Researcher: A tyrosine on a helix, beside a strand open to backbone pairing, marks this site on the acyl-CoA thioester hydrolase YbgC from the PVC group.

The target is: MSEPKRITLAYRVPYADTDQMHVVYYANYLTLFERGRNELMRACGITYRELEAGGHALPVLEAHVQYHAPATYDDLLEIVAWCDSFKGVRLKIACEVRRDGRLLAEGYTVHAHVDSRTLRPVRPAAAFLAALGCLAGPAAEPPP

The starting minibinder is: GFKPKVEVEIELKNGESLSVKSSDSKKAFKKFVKKARKNPKKLTIKVEHNFLAFKFFLKLLLKS

Predicted structure:
């Protein structure tokens, strides 16, 4: 059975991520999502660096976070990421942040595949098509 | 050319919703940040026209 590739990244919360009350600042969860997303792409054979070297980029169009419970300085977090969908040139990546299995926050980012110079949407190249297949599994919508 | 449009929306745990846009005044931004520090329940960011604006605006939120 095909399921999307999932990665889990361990992350120790530094002071830099926290506010005056030693709680992870709400906006910083988007940088945690970025970390998970980067490792997810790497696990499927392509990094953001390589995508950009090839003249493409995956800028964020939308970000959504739902907060359930706070994380604090020195917590050991689990950052989980997977591909929720890919349609046309839009890629949706889901993320969860957990501590000892407890869900602290969850959400997603939506990205457009674009030419890195013009920022106009463009169809994925062969290398990225292979990565998309890995991300979403056999049931993924194939781009041509 | 086009100016980036970034909209940030926050729902607080008490049900109150706040928003701020990249075109709003510094005063409006400061009010948004002060209220948002109450541990929001949900955050939504949407970006139009200049996709690089997401990282720039995120940096502004993180520095506040």
């Amino acid at each position: 059975m095909s399921e999307p590739k999932r990665i889990t990244l361990a992350y120790r919360v530094p002071y830099a991520d926290t506010d005056q009350m030693h709680v992870v600042y709400y906006a910083n969860y988007l940088t945690l999502f970025e970390r998970g997303r980067n490792e997810l792409m790497r696990a499927c054979g392509i990094t953001y660096r390589e995508l950009e070297a090839g003249g493409h980029a995956l800028p964020v169009l939308e970000a959504h976070v739902q907060y359930h419970a706070p994380a604090t300085y020195d917590d050991l977090l689990e950052i989980v990421a997977w591909c929720d969908s890919f349609k046309g040139v839009r890629l949706k990546i889901a993320c969860e942040v957990r501590r000892d299995g407890r869900l602290l926050a969850e959400g997603y980012t939506v990205h457009a595949h674009v030419d890195s110079r013009t920022l106009r949407p463009v169809r994925p190249a062969a290398a990225f098509l292979a990565a998309l297949g890995c991300l979403a599994g056999p049931a993924a919508e194939p781009p041509p | 050319g086009f100016k980036p449009k970034v909209e940030v929306e926050i729902e607080l745990k008490n049900g109150e919703s706040l928003s701020v846009k990249s075109s709003d005044s510094k005063k409006a931004f400061k009010k948004f940040v002060k209220k948002a520090r109450k541990n929001p329940k949900k955050l939504t960011i949407k970006v139009e026209h200049n996709f690089l604006a997401f990282k720039f605006f995120l940096k502004l939120l993180l520095k506040s």

Modeller: The structures and binding outcomes here are all computational estimates, and none has been measured. Substitutions always belong to the binder, and the residues they contact belong to the target. Each step starts from the incumbent, the best design so far, and is judged against it.

Researcher: What does p.Ala36Tyr/p.Lys42Leu/p.Leu52Val/p.Leu62Ser do? Ala36 touches Tyr26, Lys42 touches Gln66, Leu52 meets Leu119, and Leu62 rests on Ala27 and Asn28.

Modeller: Predicted binding is much weaker, with no reliable placement on the target. Serine may remove useful nonpolar surface from the binder's second helix, though any of the four could be responsible.

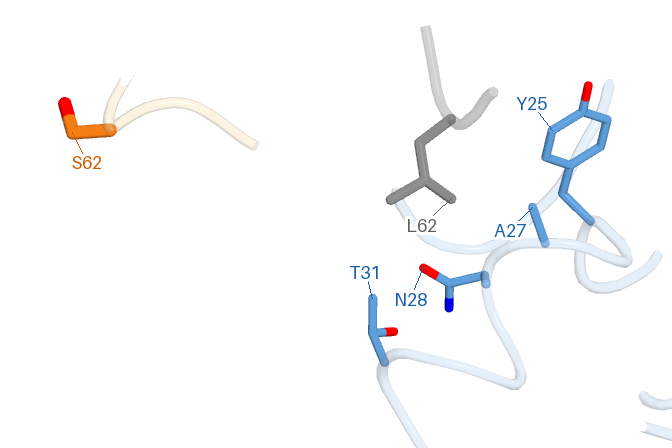
p.Leu62Ser overlaid on the earlier pose, with the old side chain gray, the new orange, and target residues including Ala27 and Asn28 blue. Only one of the repeated predictions is pictured each time, with dashes for its possible hydrogen bonds; only those that persist from model to model count as bonds in the text.

Researcher: And p.Phe32Tyr/p.Lys42Leu/p.Ile45Leu/p.Phe54Leu? Phe32 grazes Tyr26, Lys42 meets Gln66, Ile45 pairs backbones with Ala63, and Phe54 covers Leu30, Val60 and Ala63.

Modeller: This gives far weaker predicted binding and no trustworthy complex. Leucine perhaps covers that nonpolar patch less fully than the aromatic ring.

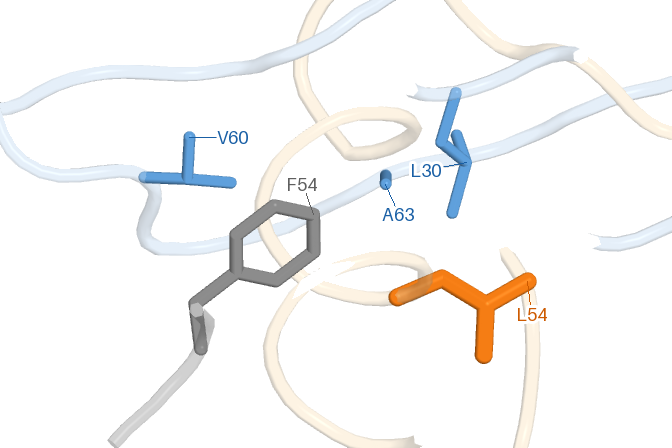
p.Phe54Leu overlaid on the earlier pose beside target Leu30, Val60 and Ala63.

Researcher: Take p.Leu43Tyr/p.Val47Ile, on the binder's third strand. Leu43 nestles among Tyr26, Leu30, Val65 and Tyr67, while Val47 pairs with target Leu61.

Modeller: Binding is predicted to be much weaker, and the docking is uncertain. Both side chains grow, which could crowd the paired strands.

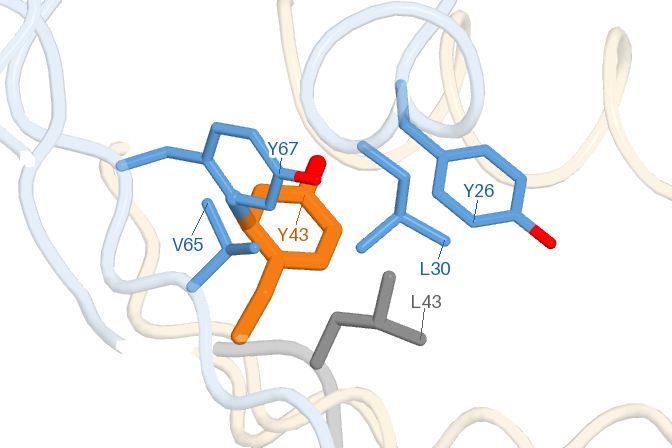
p.Leu43Tyr among target Tyr26, Leu30, Val65 and Tyr67.

Researcher: What about p.Lys46Thr/p.Val47Met/p.Phe51Trp? Lys46 lies against Glu62, Val47 against target Leu61, and Phe51 against that leucine, Pro59 and Val114.

Modeller: Predicted binding is weaker. Met47 adds Val60, but Thr46 leaves Glu62, and Trp51 trades target Leu61 and Val114 for Leu119. Those losses may outweigh the gains.

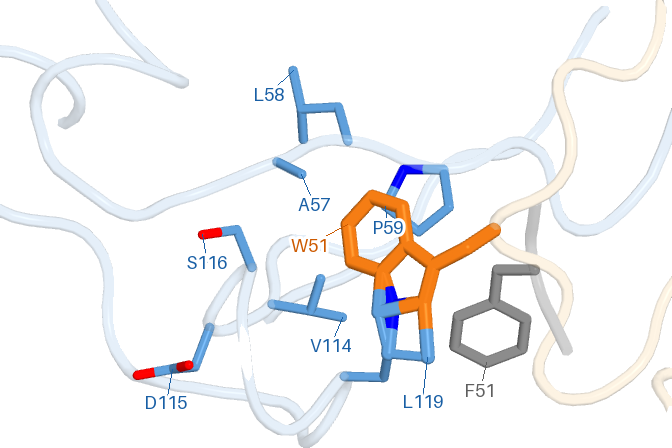
p.Phe51Trp near target Pro59, Val114 and Leu119.

Researcher: In the binder's second helix, how does p.Phe51Met/p.Leu61Ala/p.Leu62Met fare? Phe51 covers the Pro59 patch, binder Leu61 hydrogen-bonds through its backbone to Tyr25, and Leu62 touches Ala27 and Asn28.

Modeller: Modelled binding weakens sharply. Met51 reaches only Pro59 and Val60, Ala61 just brushes the target, and Met62 keeps only Asn28, suggesting a helix less snugly seated.

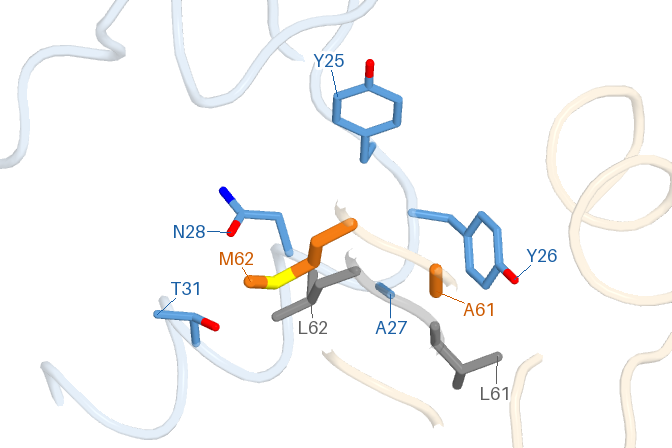
p.Leu61Ala/p.Leu62Met beside target Tyr25, Ala27 and Asn28.

Researcher: Consider p.Ile45Tyr/p.Leu62Gly. Ile45 pairs with Ala63, and Leu62 sits on Ala27 and Asn28.

Modeller: The prediction is much weaker binding. Tyr45 keeps the backbone bond, but Gly62 merely skims Tyr25, and binder Leu43 loses its packing against Leu30 and Val65. Glycine removes a side chain, while tyrosine may disturb its neighbour.

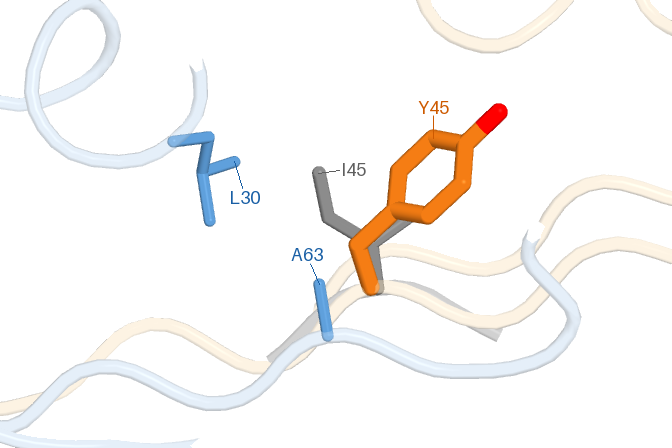
p.Ile45Tyr beside target Leu30 and Ala63.

Researcher: What follows from p.Lys13Trp/p.Lys46Arg? Lys13, in a loop, has no consistent partner, and Lys46 touches Glu62.

Modeller: Predicted binding is stronger, so both substitutions enter the incumbent. Trp13 reaches Tyr67, Arg46 stays on Glu62, and binder residues 42 to 44 gain contacts with His64, although some packing elsewhere goes. The aromatic contact or the new hydrogen bonds could explain it.

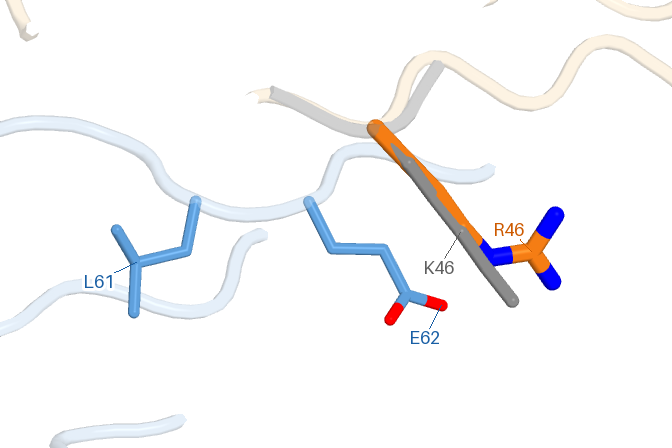
p.Lys46Arg beside target Leu61 and Glu62.

Researcher: And p.Lys41Trp/p.Lys42His/p.Leu62Trp? Lys41 pairs backbones with Tyr67, Lys42 touches His64 and Gln66, and Leu62 meets Ala27 and Asn28.

Modeller: Expected binding is far weaker, without a dependable pose. Tryptophan might be too bulky against the target helix, but there are no reliable contacts to check.

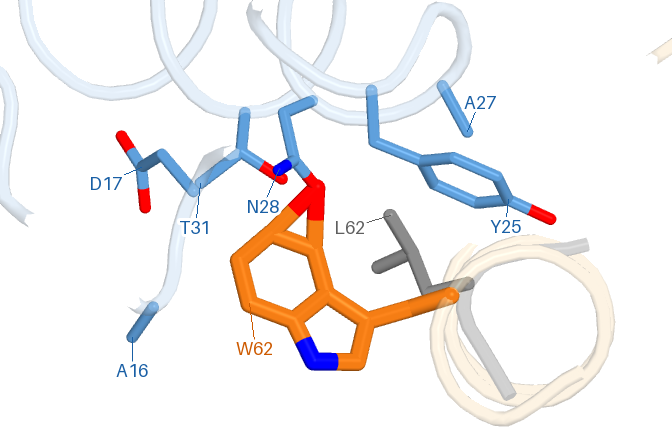
p.Leu62Trp near target Tyr25, Ala27 and Asn28.

Researcher: How about p.Lys42Ala/p.Leu43Asp/p.Phe54Ala/p.Leu58Met? Lys42 lies along His64 and Gln66, and the other three converge on Leu30.

Modeller: Much weaker binding is predicted, and no convincing arrangement emerges. Putting a carboxylate into a nonpolar cluster while removing its phenyl ring is probably costly.

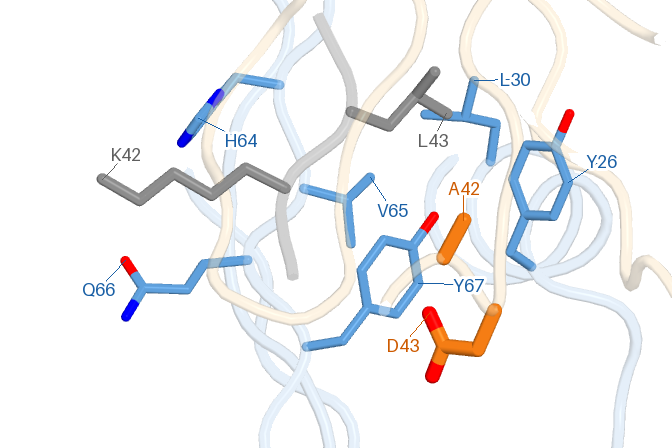
p.Lys42Ala/p.Leu43Asp overlaid on the earlier pose near target Tyr26, Leu30, His64 and Gln66.

Researcher: Take p.Pro40Ala/p.Ile45Met/p.Phe54Asn. Pro40 rests on Tyr26, Ile45 pairs with Ala63, and Phe54 spans Leu30, Val60 and Ala63.

Modeller: Computed binding becomes far weaker. Ala40 adds Tyr67 and Met45 reaches Leu30, yet Asn54 scarcely meets Val60 and binder Arg46 leaves Glu62. The added contacts apparently cannot make up for those lost.

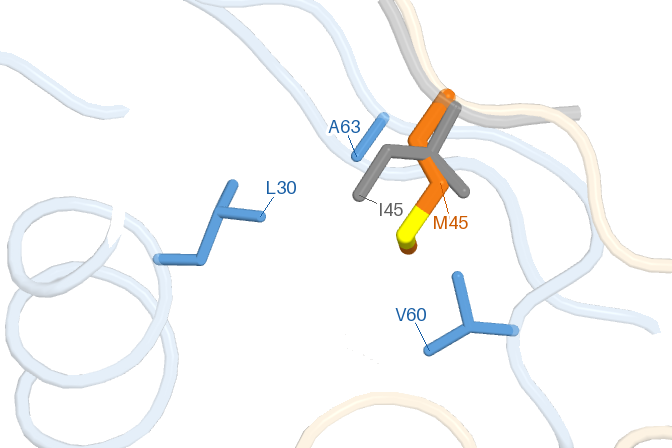
p.Ile45Met with target Leu30, Val60 and Ala63.

Researcher: What does p.Ile45Trp/p.Arg46Lys do to the strand, where Ile45 pairs with Ala63 and Arg46 touches Glu62?

Modeller: It makes predicted binding much weaker. Trp45 presses against Leu30 and Ala63, but Lys46 leaves Glu62, and binder Lys42 and Leu43 lose His64. Lysine reaches Glu62 in the starting design, so the large ring may be shifting the strand.

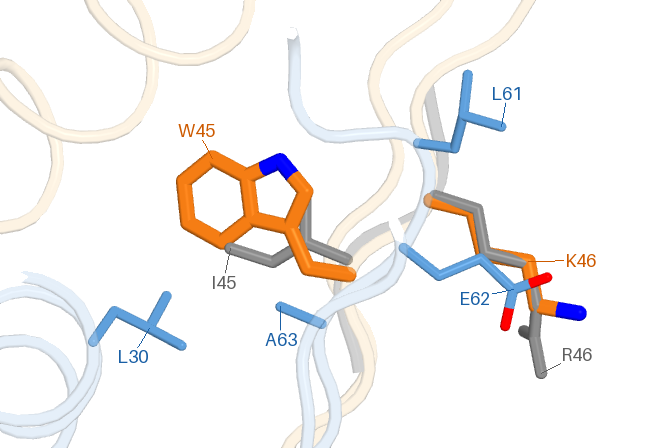
p.Ile45Trp/p.Arg46Lys near target Leu30, Glu62 and Ala63.

Researcher: And p.Ala36Arg/p.Pro40Ile/p.Leu43Pro/p.Ile45Met? Ala36 and Pro40 touch Tyr26, while Leu43 and Ile45 pair with Val65 and Ala63 respectively.

Modeller: Binding comes out far weaker in the prediction, with the placement unresolved. Proline lacks the amide hydrogen used in strand pairing, making it a plausible culprit.

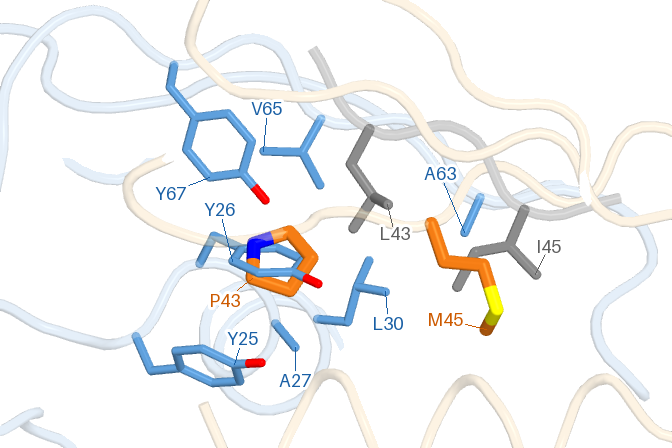
p.Leu43Pro/p.Ile45Met overlaid on the earlier pose near target Leu30, Ala63 and Val65.

Researcher: Consider p.Ser19Val/p.Arg37Gly/p.Lys55Arg. Ser19 has no regular target contact, Arg37 leans on Tyr25, and Lys55 forms a salt bridge with Glu34.

Modeller: Stronger binding is predicted, and all three carry forward. Val19 still has no steady partner, Gly37 grazes Tyr26, and Arg55 keeps the bridge. Binder Lys38 gains a salt bridge to Asp19, and Ile10 and Pro40 regain Tyr26 and Tyr67 respectively, though Ala36 leaves Tyr26. Glycine may let the loop settle differently, but its effect is not isolated.

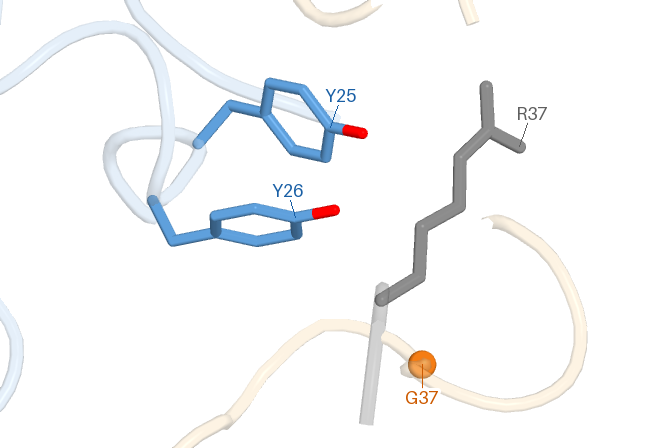
p.Arg37Gly beside target Tyr25 and Tyr26.

Researcher: What about p.Ile10Leu/p.Lys38Asp/p.Ile45Lys? Ile10 touches Tyr26, Lys38 bridges to Asp19, and Ile45 pairs with Ala63.

Modeller: Predicted binding is much weaker, leaving no credible pose. Asp38 could repel Asp19, and Lys45 would bring charge close to nonpolar surface.

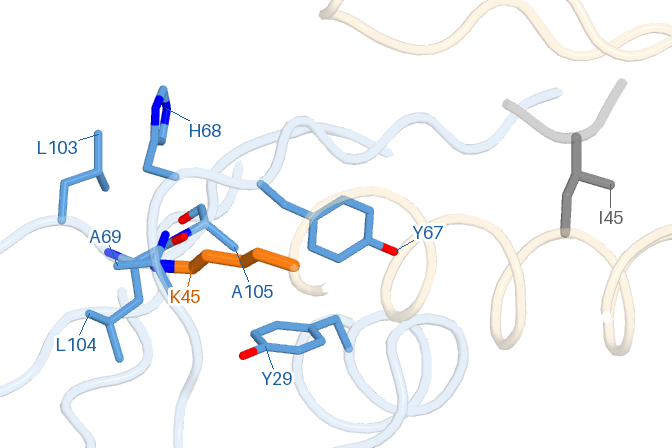
p.Ile45Lys overlaid on the earlier pose, with target Tyr29, Tyr67, His68 and Ala69.

Researcher: How does p.Val33Gly/p.Ile45Val/p.Arg46His compare? Val33 brushes Tyr25, Ile45 pairs with Ala63, and Arg46 meets Glu62.

Modeller: Its modelled binding is far weaker. Val45 and His46 keep those partners, Gly33 has none, and the bridge to Asp19 disappears. The contacts only partly explain so large a drop; glycine might also destabilize the binder's first helix.

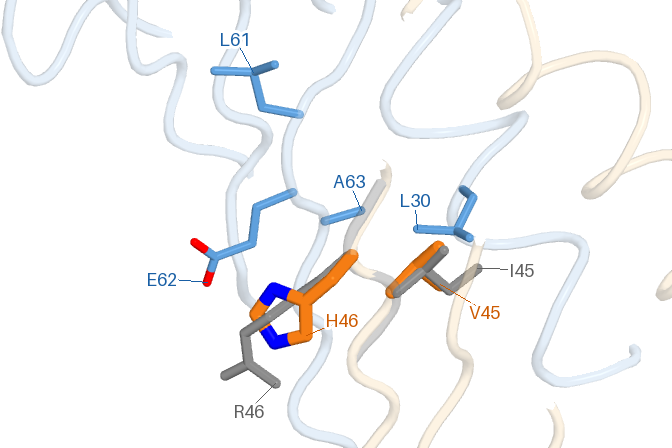
p.Ile45Val/p.Arg46His near target Leu30, Glu62 and Ala63.

Researcher: Take p.Leu43Val/p.Ile45Asn. Both old residues pair with the target strand, and Leu43 also contacts Tyr26, Leu30 and Tyr67.

Modeller: Expected binding weakens greatly, and the binder finds no assured position. Shorter valine and polar asparagine probably leave the nonpolar face poorly filled.

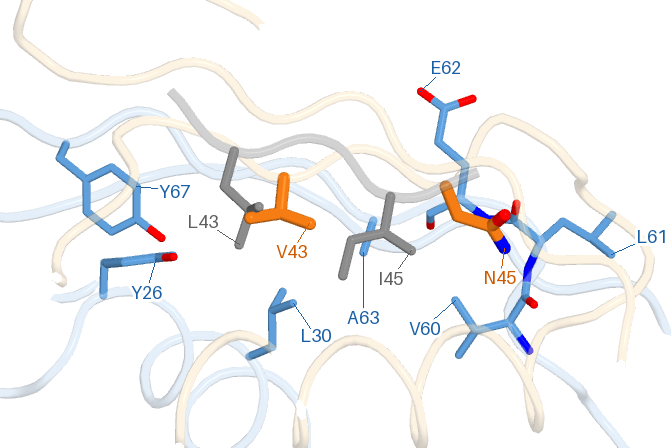
p.Leu43Val/p.Ile45Asn overlaid on the earlier pose near target Tyr26, Leu30 and Ala63.

Researcher: And p.Lys38Arg/p.Lys41Arg/p.Phe51Tyr/p.Ser64Glu? Lys38 bridges to Asp19, Lys41 pairs with Tyr67, Phe51 now touches Pro59 and Leu119, and Ser64 hydrogen-bonds to Tyr25.

Modeller: Predicted binding is stronger, making this the incumbent. Arg38 keeps the bridge and adds Tyr25, Arg41 keeps its pairing, and Tyr51 covers target Pro59, Leu61 and Val114. Glu64 loses the hydrogen bond, and binder Leu58 and Leu61 leave Ala27. Arginine's broad, flat tip or the reseated ring may more than compensate.

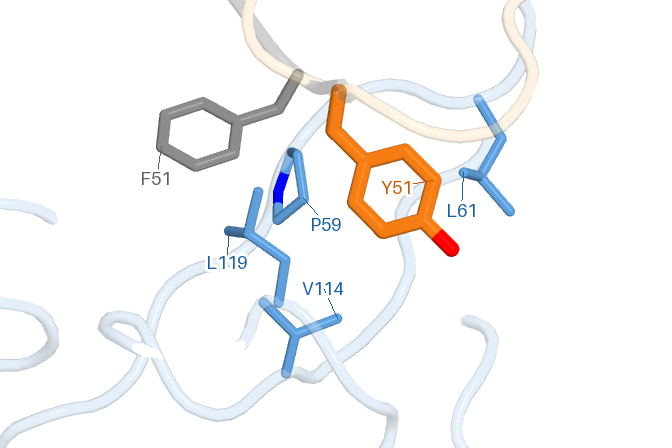
p.Phe51Tyr with target Pro59, Leu61, Val114 and Leu119.

Researcher: What follows from p.Pro40Tyr/p.Leu58Glu? Pro40 touches Tyr26 and Tyr67, and Leu58 touches Leu30.

Modeller: Much weaker binding is computed. Both replacements keep those partners, but binder Ile10 and Leu43 lose Tyr26. Tyr40 may displace them, and glutamate likely suits Leu30 poorly.

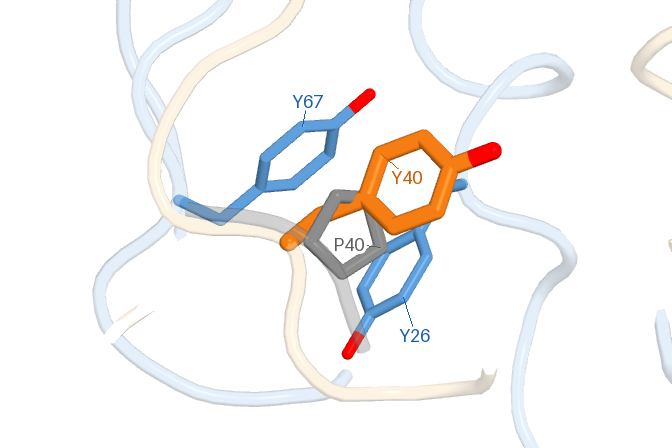
p.Pro40Tyr beside target Tyr26 and Tyr67.

Researcher: How about p.Arg41Val/p.Leu43Phe/p.Tyr51Phe/p.Leu62Phe? Arg41 pairs with Tyr67, Leu43 sits among Tyr26, Leu30 and Tyr67, Tyr51 covers the Pro59 patch, and Leu62 meets Ala27 and Asn28.

Modeller: Predicted binding is far weaker. Val41 keeps the pairing, Phe43 adds Ala27 and Phe62 adds Tyr25, while Phe51 exchanges target Leu61 and Val114 for Leu119. The larger side chains at 43 and 62 may touch more yet fit worse, though the contacts do not settle it.

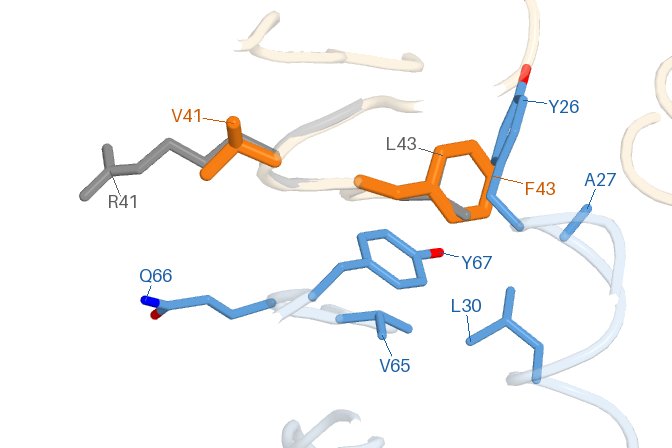
p.Arg41Val/p.Leu43Phe near target Tyr26, Ala27, Leu30 and Tyr67.

Researcher: Which design is best overall?

Modeller: The one carrying p.Lys13Trp/p.Ser19Val/p.Arg37Gly/p.Lys38Arg/p.Lys41Arg/p.Lys46Arg/p.Phe51Tyr/p.Lys55Arg/p.Ser64Glu. Its interface is confidently modelled, and its predicted binding is far stronger than the starting design's.

Its sequence is: GFKPKVEVEIELWNGESLVVKSSDSKKAFKKFVKKAGRNPRKLTIRVEHNYLAFRFFLKLLLKE

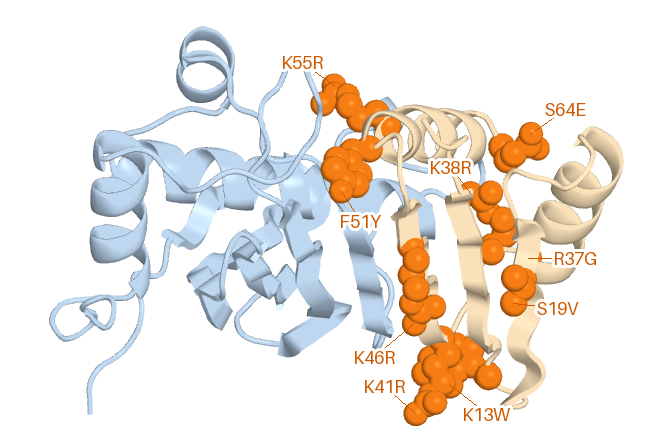
The whole final complex, with the target pale blue, the binder pale orange, and side chains that differ from the start as orange spheres.

Researcher: What does this target want from a binder?

Modeller: The predictions favor a strand whose residues 41, 43, 45 and 47 pair with the backbone of target Tyr67, Val65, Ala63 and Leu61. Around it they favor closely fitted nonpolar side chains: binder Ile10, Pro40 and Leu43 at Tyr26, Phe54 at Val60 and Ala63, Leu58 at Leu30, and Leu62 at Ala27 and Asn28. Tyrosine suits binder position 51, over Pro59 and Val114. Positive side chains at 38, 46 and 55 complement target Asp19, Glu62 and Glu34.

They disfavor charge in the nonpolar cluster, proline within the paired strand, and an acid facing Asp19. Every variant replacing binder Pro40, Leu43, Ile45, Phe54 or Leu62 has much weaker predicted binding, although none changes one alone. On balance, the predictions favor keeping that core and refining the loops and charged edges around it.